# A nanobody on the helical face of Cse2

The nanobody in this study covers a mostly helical surface of the CRISPR-associated protein Cse2 from Enterobacterales, where small and nonpolar side chains lie among charged ones.

Target: MNGELKIGQAIACAFKEGNQSEQAKARLRLLLACEDTEETCRILRPLLSLIQSRVKQSLDYAALLEDLFWFHENASSKKARWVQQFYHNPDEKNQGEA

Starting nanobody: QVQLQESGGGLVQAGGSLRLSCAASRSNSEIYGTNWYRQPPGMQRELVATIIEDGNTSYADSVKGRFTISRDRARNTVYLQMNSLKPEDTGVYYCNAIALNRRTRVVNEYWGQGTQVTVSS

Modelled complex:
Amino acid sequence: MNGELKIGQAIACAFKEGNQSEQAKARLRLLLACEDTEETCRILRPLLSLIQSRVKQSLDYAALLEDLFWFHENASSKKARWVQQFYHNPDEKNQGEA
Amino acid sequence: QVQLQESGGGLVQAGGSLRLSCAASRSNSEIYGTNWYRQPPGMQRELVATIIEDGNTSYADSVKGRFTISRDRARNTVYLQMNSLKPEDTGVYYCNAIALNRRTRVVNEYWGQGTQVTVSS
Repeated sequence: MNGELKIGQAIACAFKEGNQSEQAKARLRLLLACEDTEETCRILRPLLSLIQSRVKQSLDYAALLEDLFWFHENASSKKARWVQQFYHNPDEKNQGEA
Repeated sequence: QVQLQESGGGLVQAGGSLRLSCAASRSNSEIYGTNWYRQPPGMQRELVATIIEDGNTSYADSVKGRFTISRDRARNTVYLQMNSLKPEDTGVYYCNAIALNRRTRVVNEYWGQGTQVTVSS
């Protein structure tokens, strides 16, 4: 089932302190350091498992798959969007308005 | 390594304006995003605004419509224009960048030293 939560938001939501959590920031930085789709998927696998166990909102898997499909062409743009998503944590406020 | 230097803080009356600057040294790093945080007296640091590499911006609800984050690529500087300032905006303002070091290929978070903003009633 596809949801509306973006990957960057989901990483922040998986930790109590949200986007101020050092653990959340470390996970984001590992994802941002990936150079190709294979490495990105390897980093994502345990991260998605963690998100699934901690976050009630459903992830937008379609958006994530699209990011991965086009990762080779515009990885920096995708990573910048993930950073924006991370810093607009929906804990007390609306989940990142597009 | 990215070094960040904030400036532009000071004392201002409520209703006034200030523009903060965050100058980044060296451009060998790929910056994915730059944030402004603030730390009010006796409180935890809070996110104020974000600008990402493609120019898209985001704001905390408490500052929407009053603050604007922007970037001058030629000067390698990110600004925070703060209008209609309130005493609640008082605090130390920090800039923060998430960047890839192209040599080591490590992504790190970098912080400036902070600049004080005091809004008097």

Both chains are numbered sequentially, without an antibody numbering scheme. The binder's CDR3 lies across the target's Lys25, Arg29, Leu32, Ala33 and Glu35. CDR1 and CDR2 meet a second stretch, from Ser76 to His88, and the framework also touches its Tyr87.

All structures and outcomes here are computed predictions, not measurements. Each step makes one swap in the parent sequence, the best design up to that point.

## Step 1: N35G

The binder's Asn35, in CDR1, rests against the target's Tyr87. Scoring of N35G places its predicted binding below the parent's, and no reliable complex emerges. Glycine removes the side chain and loosens the backbone, either of which could be responsible.

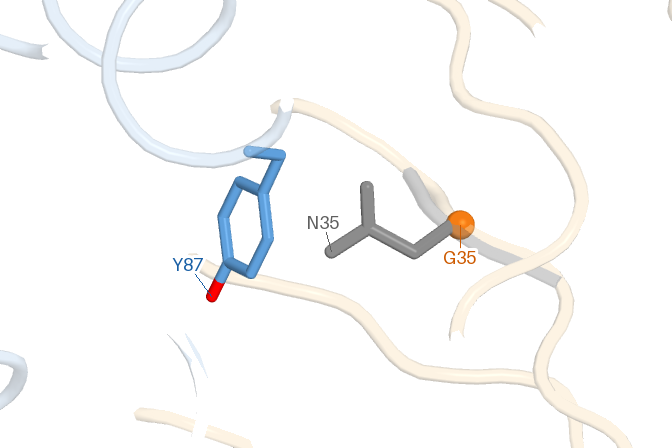
N35G, laid onto the parent's pose, is shown near Tyr87, with the old side chain gray, the new one orange and target residues blue. These views use one predicted model apiece and draw its polar contacts as dashes; the discussion ignores those that don't recur across predictions.

## Step 2: N108H

Asn108, in CDR3, only grazes the target's Arg29. Upon N108H, the complex is predicted to form about as readily. Histidine is just as peripheral, which may explain the tolerance, although framework Tyr37 loses a hydrogen bond to the target's Gln20. The parent is retained.

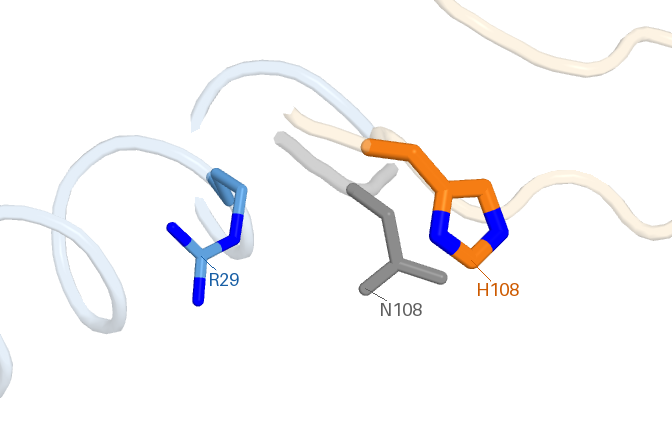
N108H is shown beside the target's Arg29.

## Step 3: S58R

Ser58, in CDR2, hydrogen-bonds to the target's Gln84 and lies against His88. With S58R in place, modelled engagement is worse than the parent's. Arginine touches both residues but lacks the hydrogen bond. Neighboring contacts rearrange: the binder's Asn56 now bonds to Gln84, while Asn35 leaves Tyr87. A short polar group seems to fit better here.

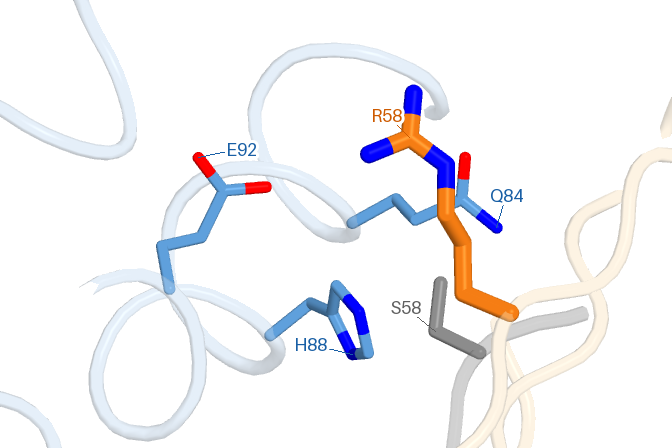
S58R is shown with the target's Gln84, His88 and Glu92.

## Step 4: V107T

Val107, in CDR3, nestles against the target's Arg29, Leu32 and Ala33. Predicted binding for V107T falls far below the parent's, with no dependable pose. Threonine keeps valine's shape but trades a methyl for a hydroxyl, which probably pays to shed water against a nonpolar patch.

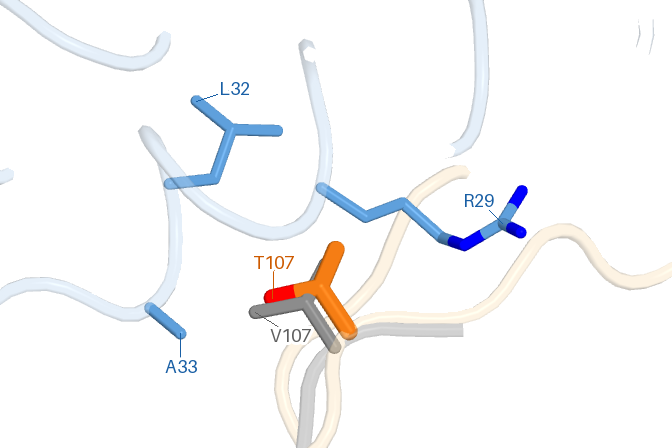
V107T is shown with the target's Arg29, Leu32 and Ala33.

## Step 5: I52F

Ile52, in CDR2, sits on the target's Ala80 and Gln84. Upon I52F, the complex is expected to form less readily, and its geometry is uncertain. A rigid aromatic ring may be too bulky this close to the helix.

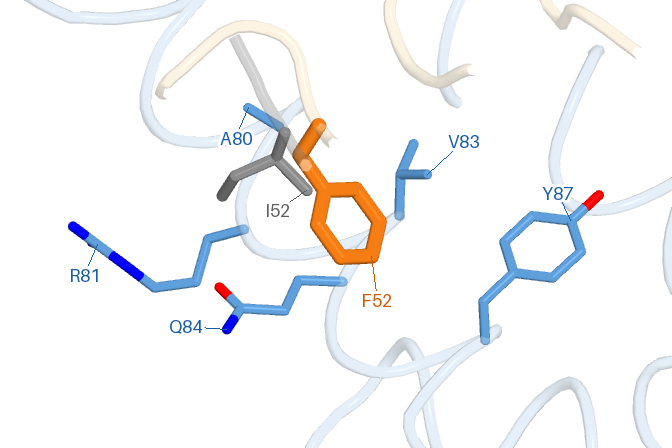
I52F is shown with the target's Ala80, Arg81, Val83, Gln84 and Tyr87.

## Step 6: N56D

Asn56, in CDR2, makes only glancing contact with the target's Gln84. With N56D in place, the target is predicted to be engaged better. Aspartate forms a salt bridge with the target's Arg81, so the likely gain is a complementary charge at almost no change in size. The swap enters the parent sequence.

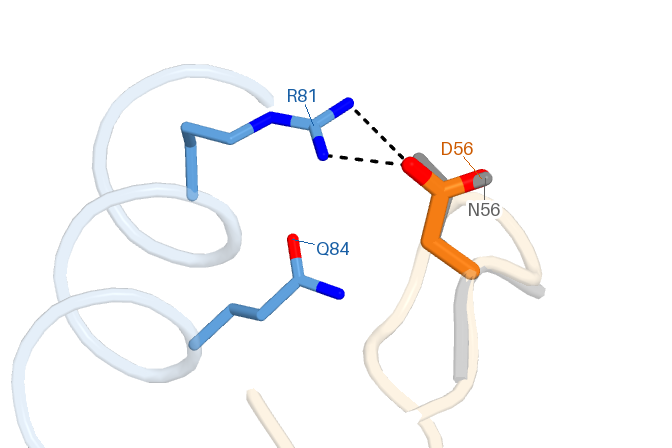
N56D is shown with the target's Arg81 and Gln84.

## Step 7: D54M

In the new parent, CDR2's Asp54 also forms a salt bridge with the target's Arg81. Scoring puts the predicted binding of D54M above the parent's. Methionine lies along the target's Ser77, Ala80 and Arg81. With Asp56 available to pair with the arginine, nonpolar packing is plausibly worth more than a second carboxylate. This swap is carried forward too.

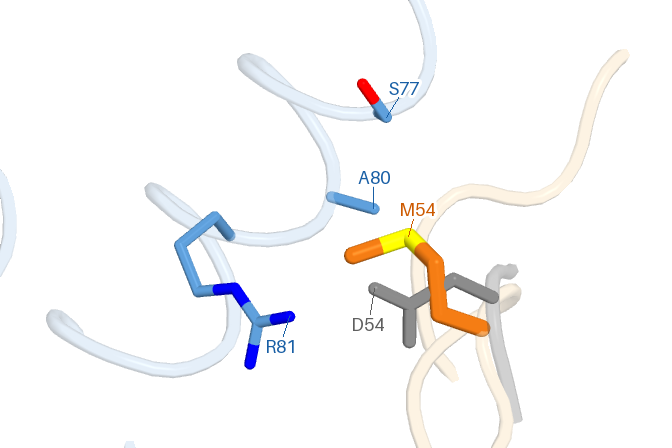
D54M is shown with the target's Ser77, Ala80 and Arg81.

## Step 8: V107F

The binder's Val107 still contacts the target's Arg29, Leu32 and Ala33. Upon V107F, the modelled complex forms far less readily and has no trustworthy pose. Phenylalanine is nonpolar but much larger, suggesting that room here is limited.

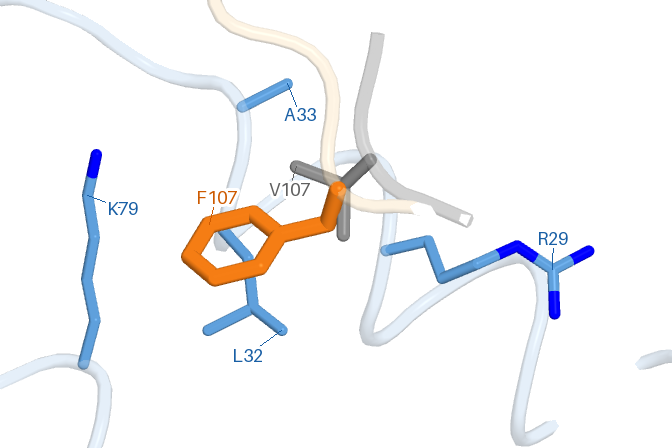
V107F, laid onto the parent's pose, is shown with the target's Arg29, Leu32, Ala33 and Lys79.

## Step 9: V107M

The same valine, on the same three target residues, now becomes a flexible, unbranched side chain. With V107M in place, predicted engagement is far worse, and the binder cannot be placed with confidence. Flexibility apparently does not make up for extra length and a lost branch.

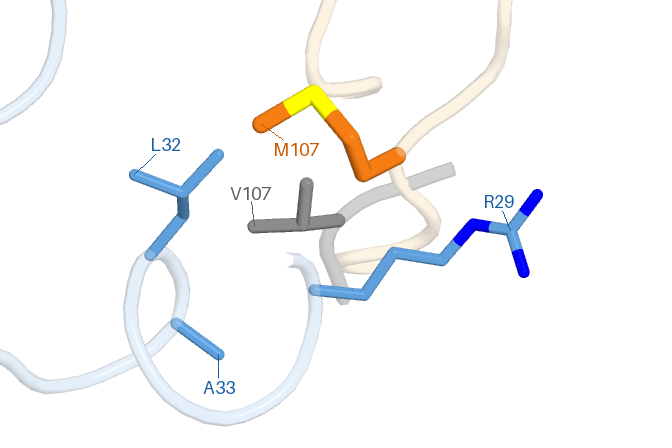
V107M is shown with the target's Arg29, Leu32 and Ala33.

## Step 10: V107P

Here proline replaces Val107 in its seat on the target's Arg29, Leu32 and Ala33. V107P scores far below the parent in predicted binding. Proline makes no lasting contact, the pose shifts, and the binder's Leu47 and Ile52 lose packing elsewhere. Its ring may distort the loop. Together, the four swaps suggest a need for both valine's shape and its nonpolar character.

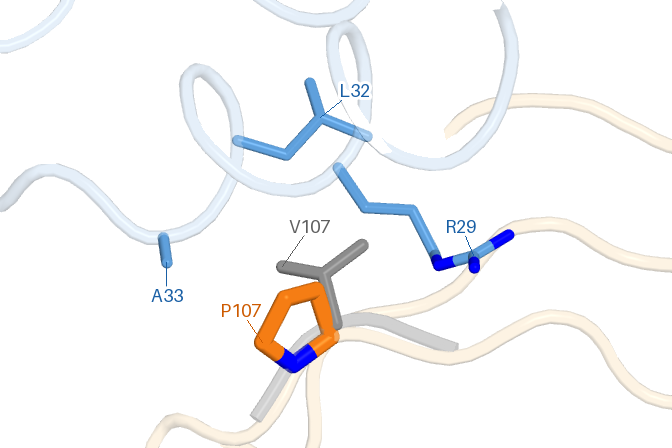
V107P is shown with the target's Arg29, Leu32 and Ala33.

## Step 11: T50S

Thr50, in CDR2, just brushes the target's Tyr87. Upon T50S, the complex is predicted to form far less readily. Serine has no stable target contact, and the binder's Met54 slips off Ala80, although CDR3 gains contacts. These changes hardly explain so large a loss. Threonine's methyl may help support the binder's own structure.

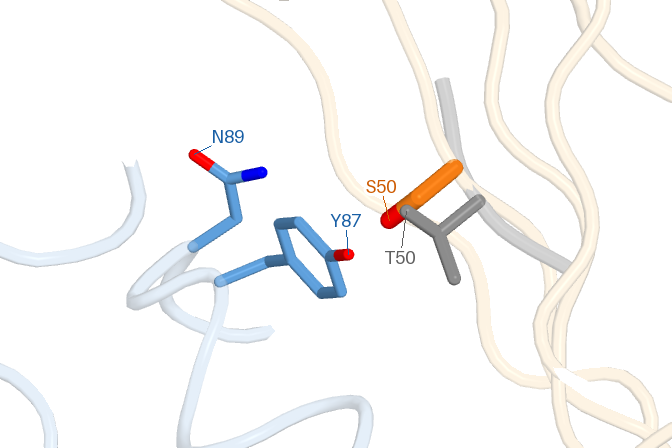
T50S is shown with the target's Tyr87 and Asn89.

## Step 12: E53L

Glu53, in CDR2, scarcely reaches the target's Ala80. With E53L in place, computed engagement improves on the parent's. Leucine settles against the target's Ser76, as does the binder's Tyr32. The binder's Ser58 regains its hydrogen bond to Gln84, and Ile98 meets Val83. Exchanging an unpaired charge for nonpolar surface probably helps the loops seat. Leu53 joins the parent sequence.

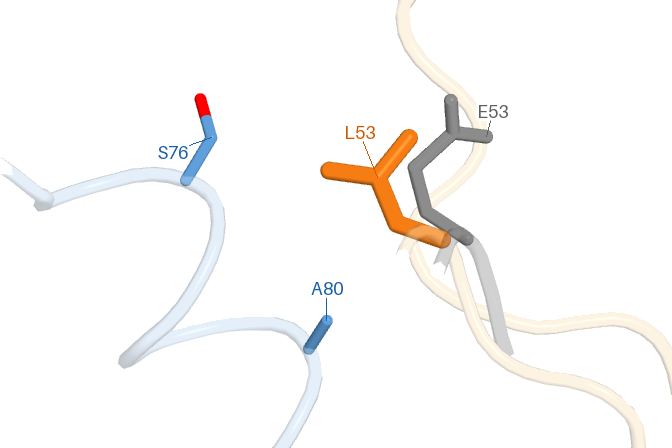
E53L is shown with the target's Ser76 and Ala80.

## Step 13: L53I

Leu53, resting on the target's Ser76, is replaced by its isomer. Scoring of L53I places its expected binding below the parent's. Isoleucine touches Ala80 instead of Ser76, so where the side chain branches appears to matter, beyond its being nonpolar.

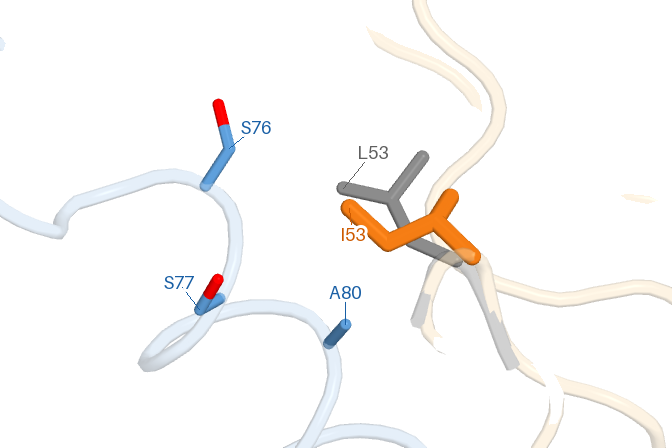
L53I is shown with the target's Ser76, Ser77 and Ala80.

## Step 14: I52Q

The binder's Ile52 continues to cover the target's Ala80 and Gln84. Upon I52Q, predicted complex formation is far poorer. Glutamine touches Val83 and Gln84, but neither it nor the binder's Met54 contacts Ala80. A polar amide is probably a poor cover for that alanine's methyl.

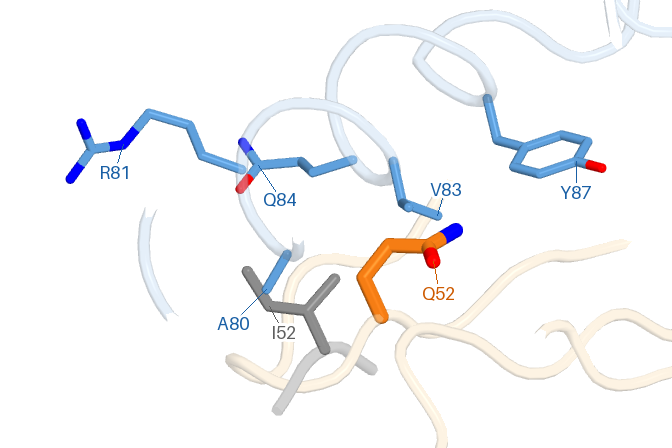
I52Q is shown with the target's Ala80, Arg81, Val83, Gln84 and Tyr87.

## Step 15: Y32I

Tyr32, in CDR1, spans the target's Leu32, Ser76, Lys79 and Ala80. With Y32I in place, the target is engaged far worse in the prediction. Isoleucine keeps Leu32 and Ala80 and adds Val83, but gives up Ser76 and Lys79. New hydrogen bonds from CDR3 do not compensate, which suggests that the ring's breadth matters.

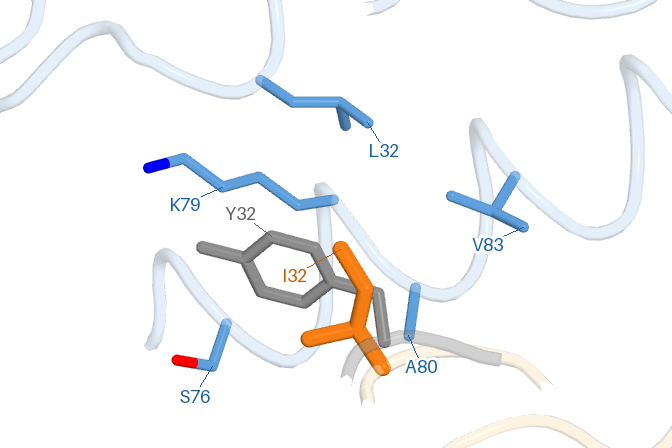
Y32I is shown with the target's Leu32, Ser76, Lys79, Ala80 and Val83.

## Step 16: I52M

Methionine now replaces Ile52 over the target's Ala80 and Gln84. Predicted binding for I52M lies far below the parent's, with no convincing pose. Since phenylalanine and glutamine also fall short, the site likely prefers isoleucine's compact, branched hydrocarbon.

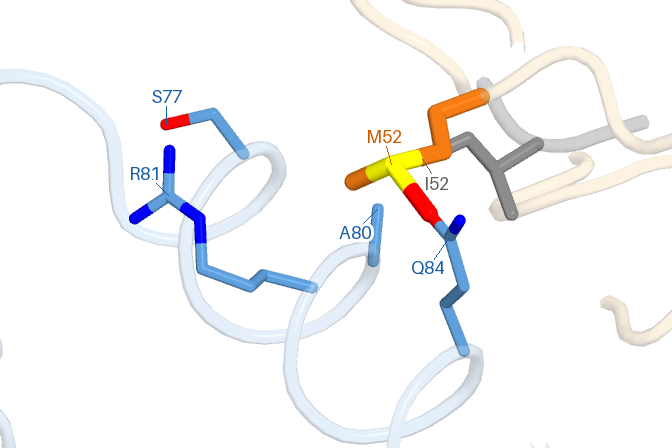
I52M is shown with the target's Ser77, Ala80, Arg81 and Gln84.

## The resulting design

The best design carries E53L, D54M and N56D, all in CDR2. It is predicted to bind far better than the starting nanobody, with a confidently modelled interface.

Final nanobody: QVQLQESGGGLVQAGGSLRLSCAASRSNSEIYGTNWYRQPPGMQRELVATIILMGDTSYADSVKGRFTISRDRARNTVYLQMNSLKPEDTGVYYCNAIALNRRTRVVNEYWGQGTQVTVSS

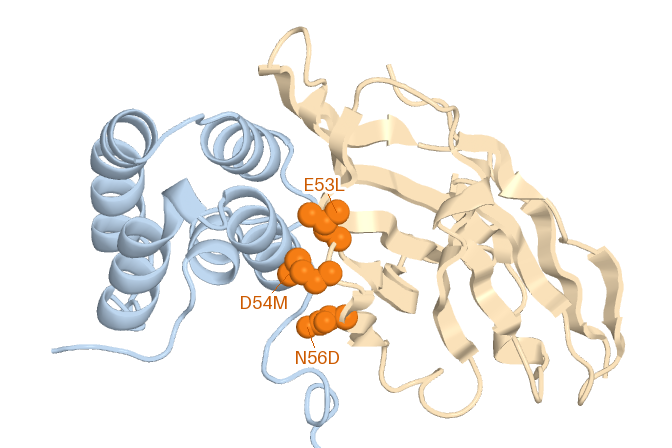
The final complex is shown with the target pale blue, the binder pale orange and side chains that differ from the start as orange spheres.

## What this target wants from a binder

The predictions favor closely fitted nonpolar side chains: the binder's Val107 on the target's Arg29, Leu32 and Ala33, and Ile52 on Ala80 and Gln84. Between these sites they favor the broad ring of Tyr32, which touches both stretches of the target.

Along the target's Ser76 to Arg81, they favor leucine at binder position 53 and methionine at 54, with aspartate at 56 to pair with Arg81. A small hydrogen-bonding side chain at 58 suits the target's Gln84. The binder's Arg105 and Glu109 form salt bridges with the target's Glu35 and Lys25, though no swap tests their worth.

The predictions argue against added bulk, polarity or altered branching at 52 and 107, a long cation at 58, and trimming Tyr32, Asn35 or Thr50. Light contact is no guarantee of freedom: position 108 accepts histidine, whereas removing one methyl at position 50 carries a large predicted cost.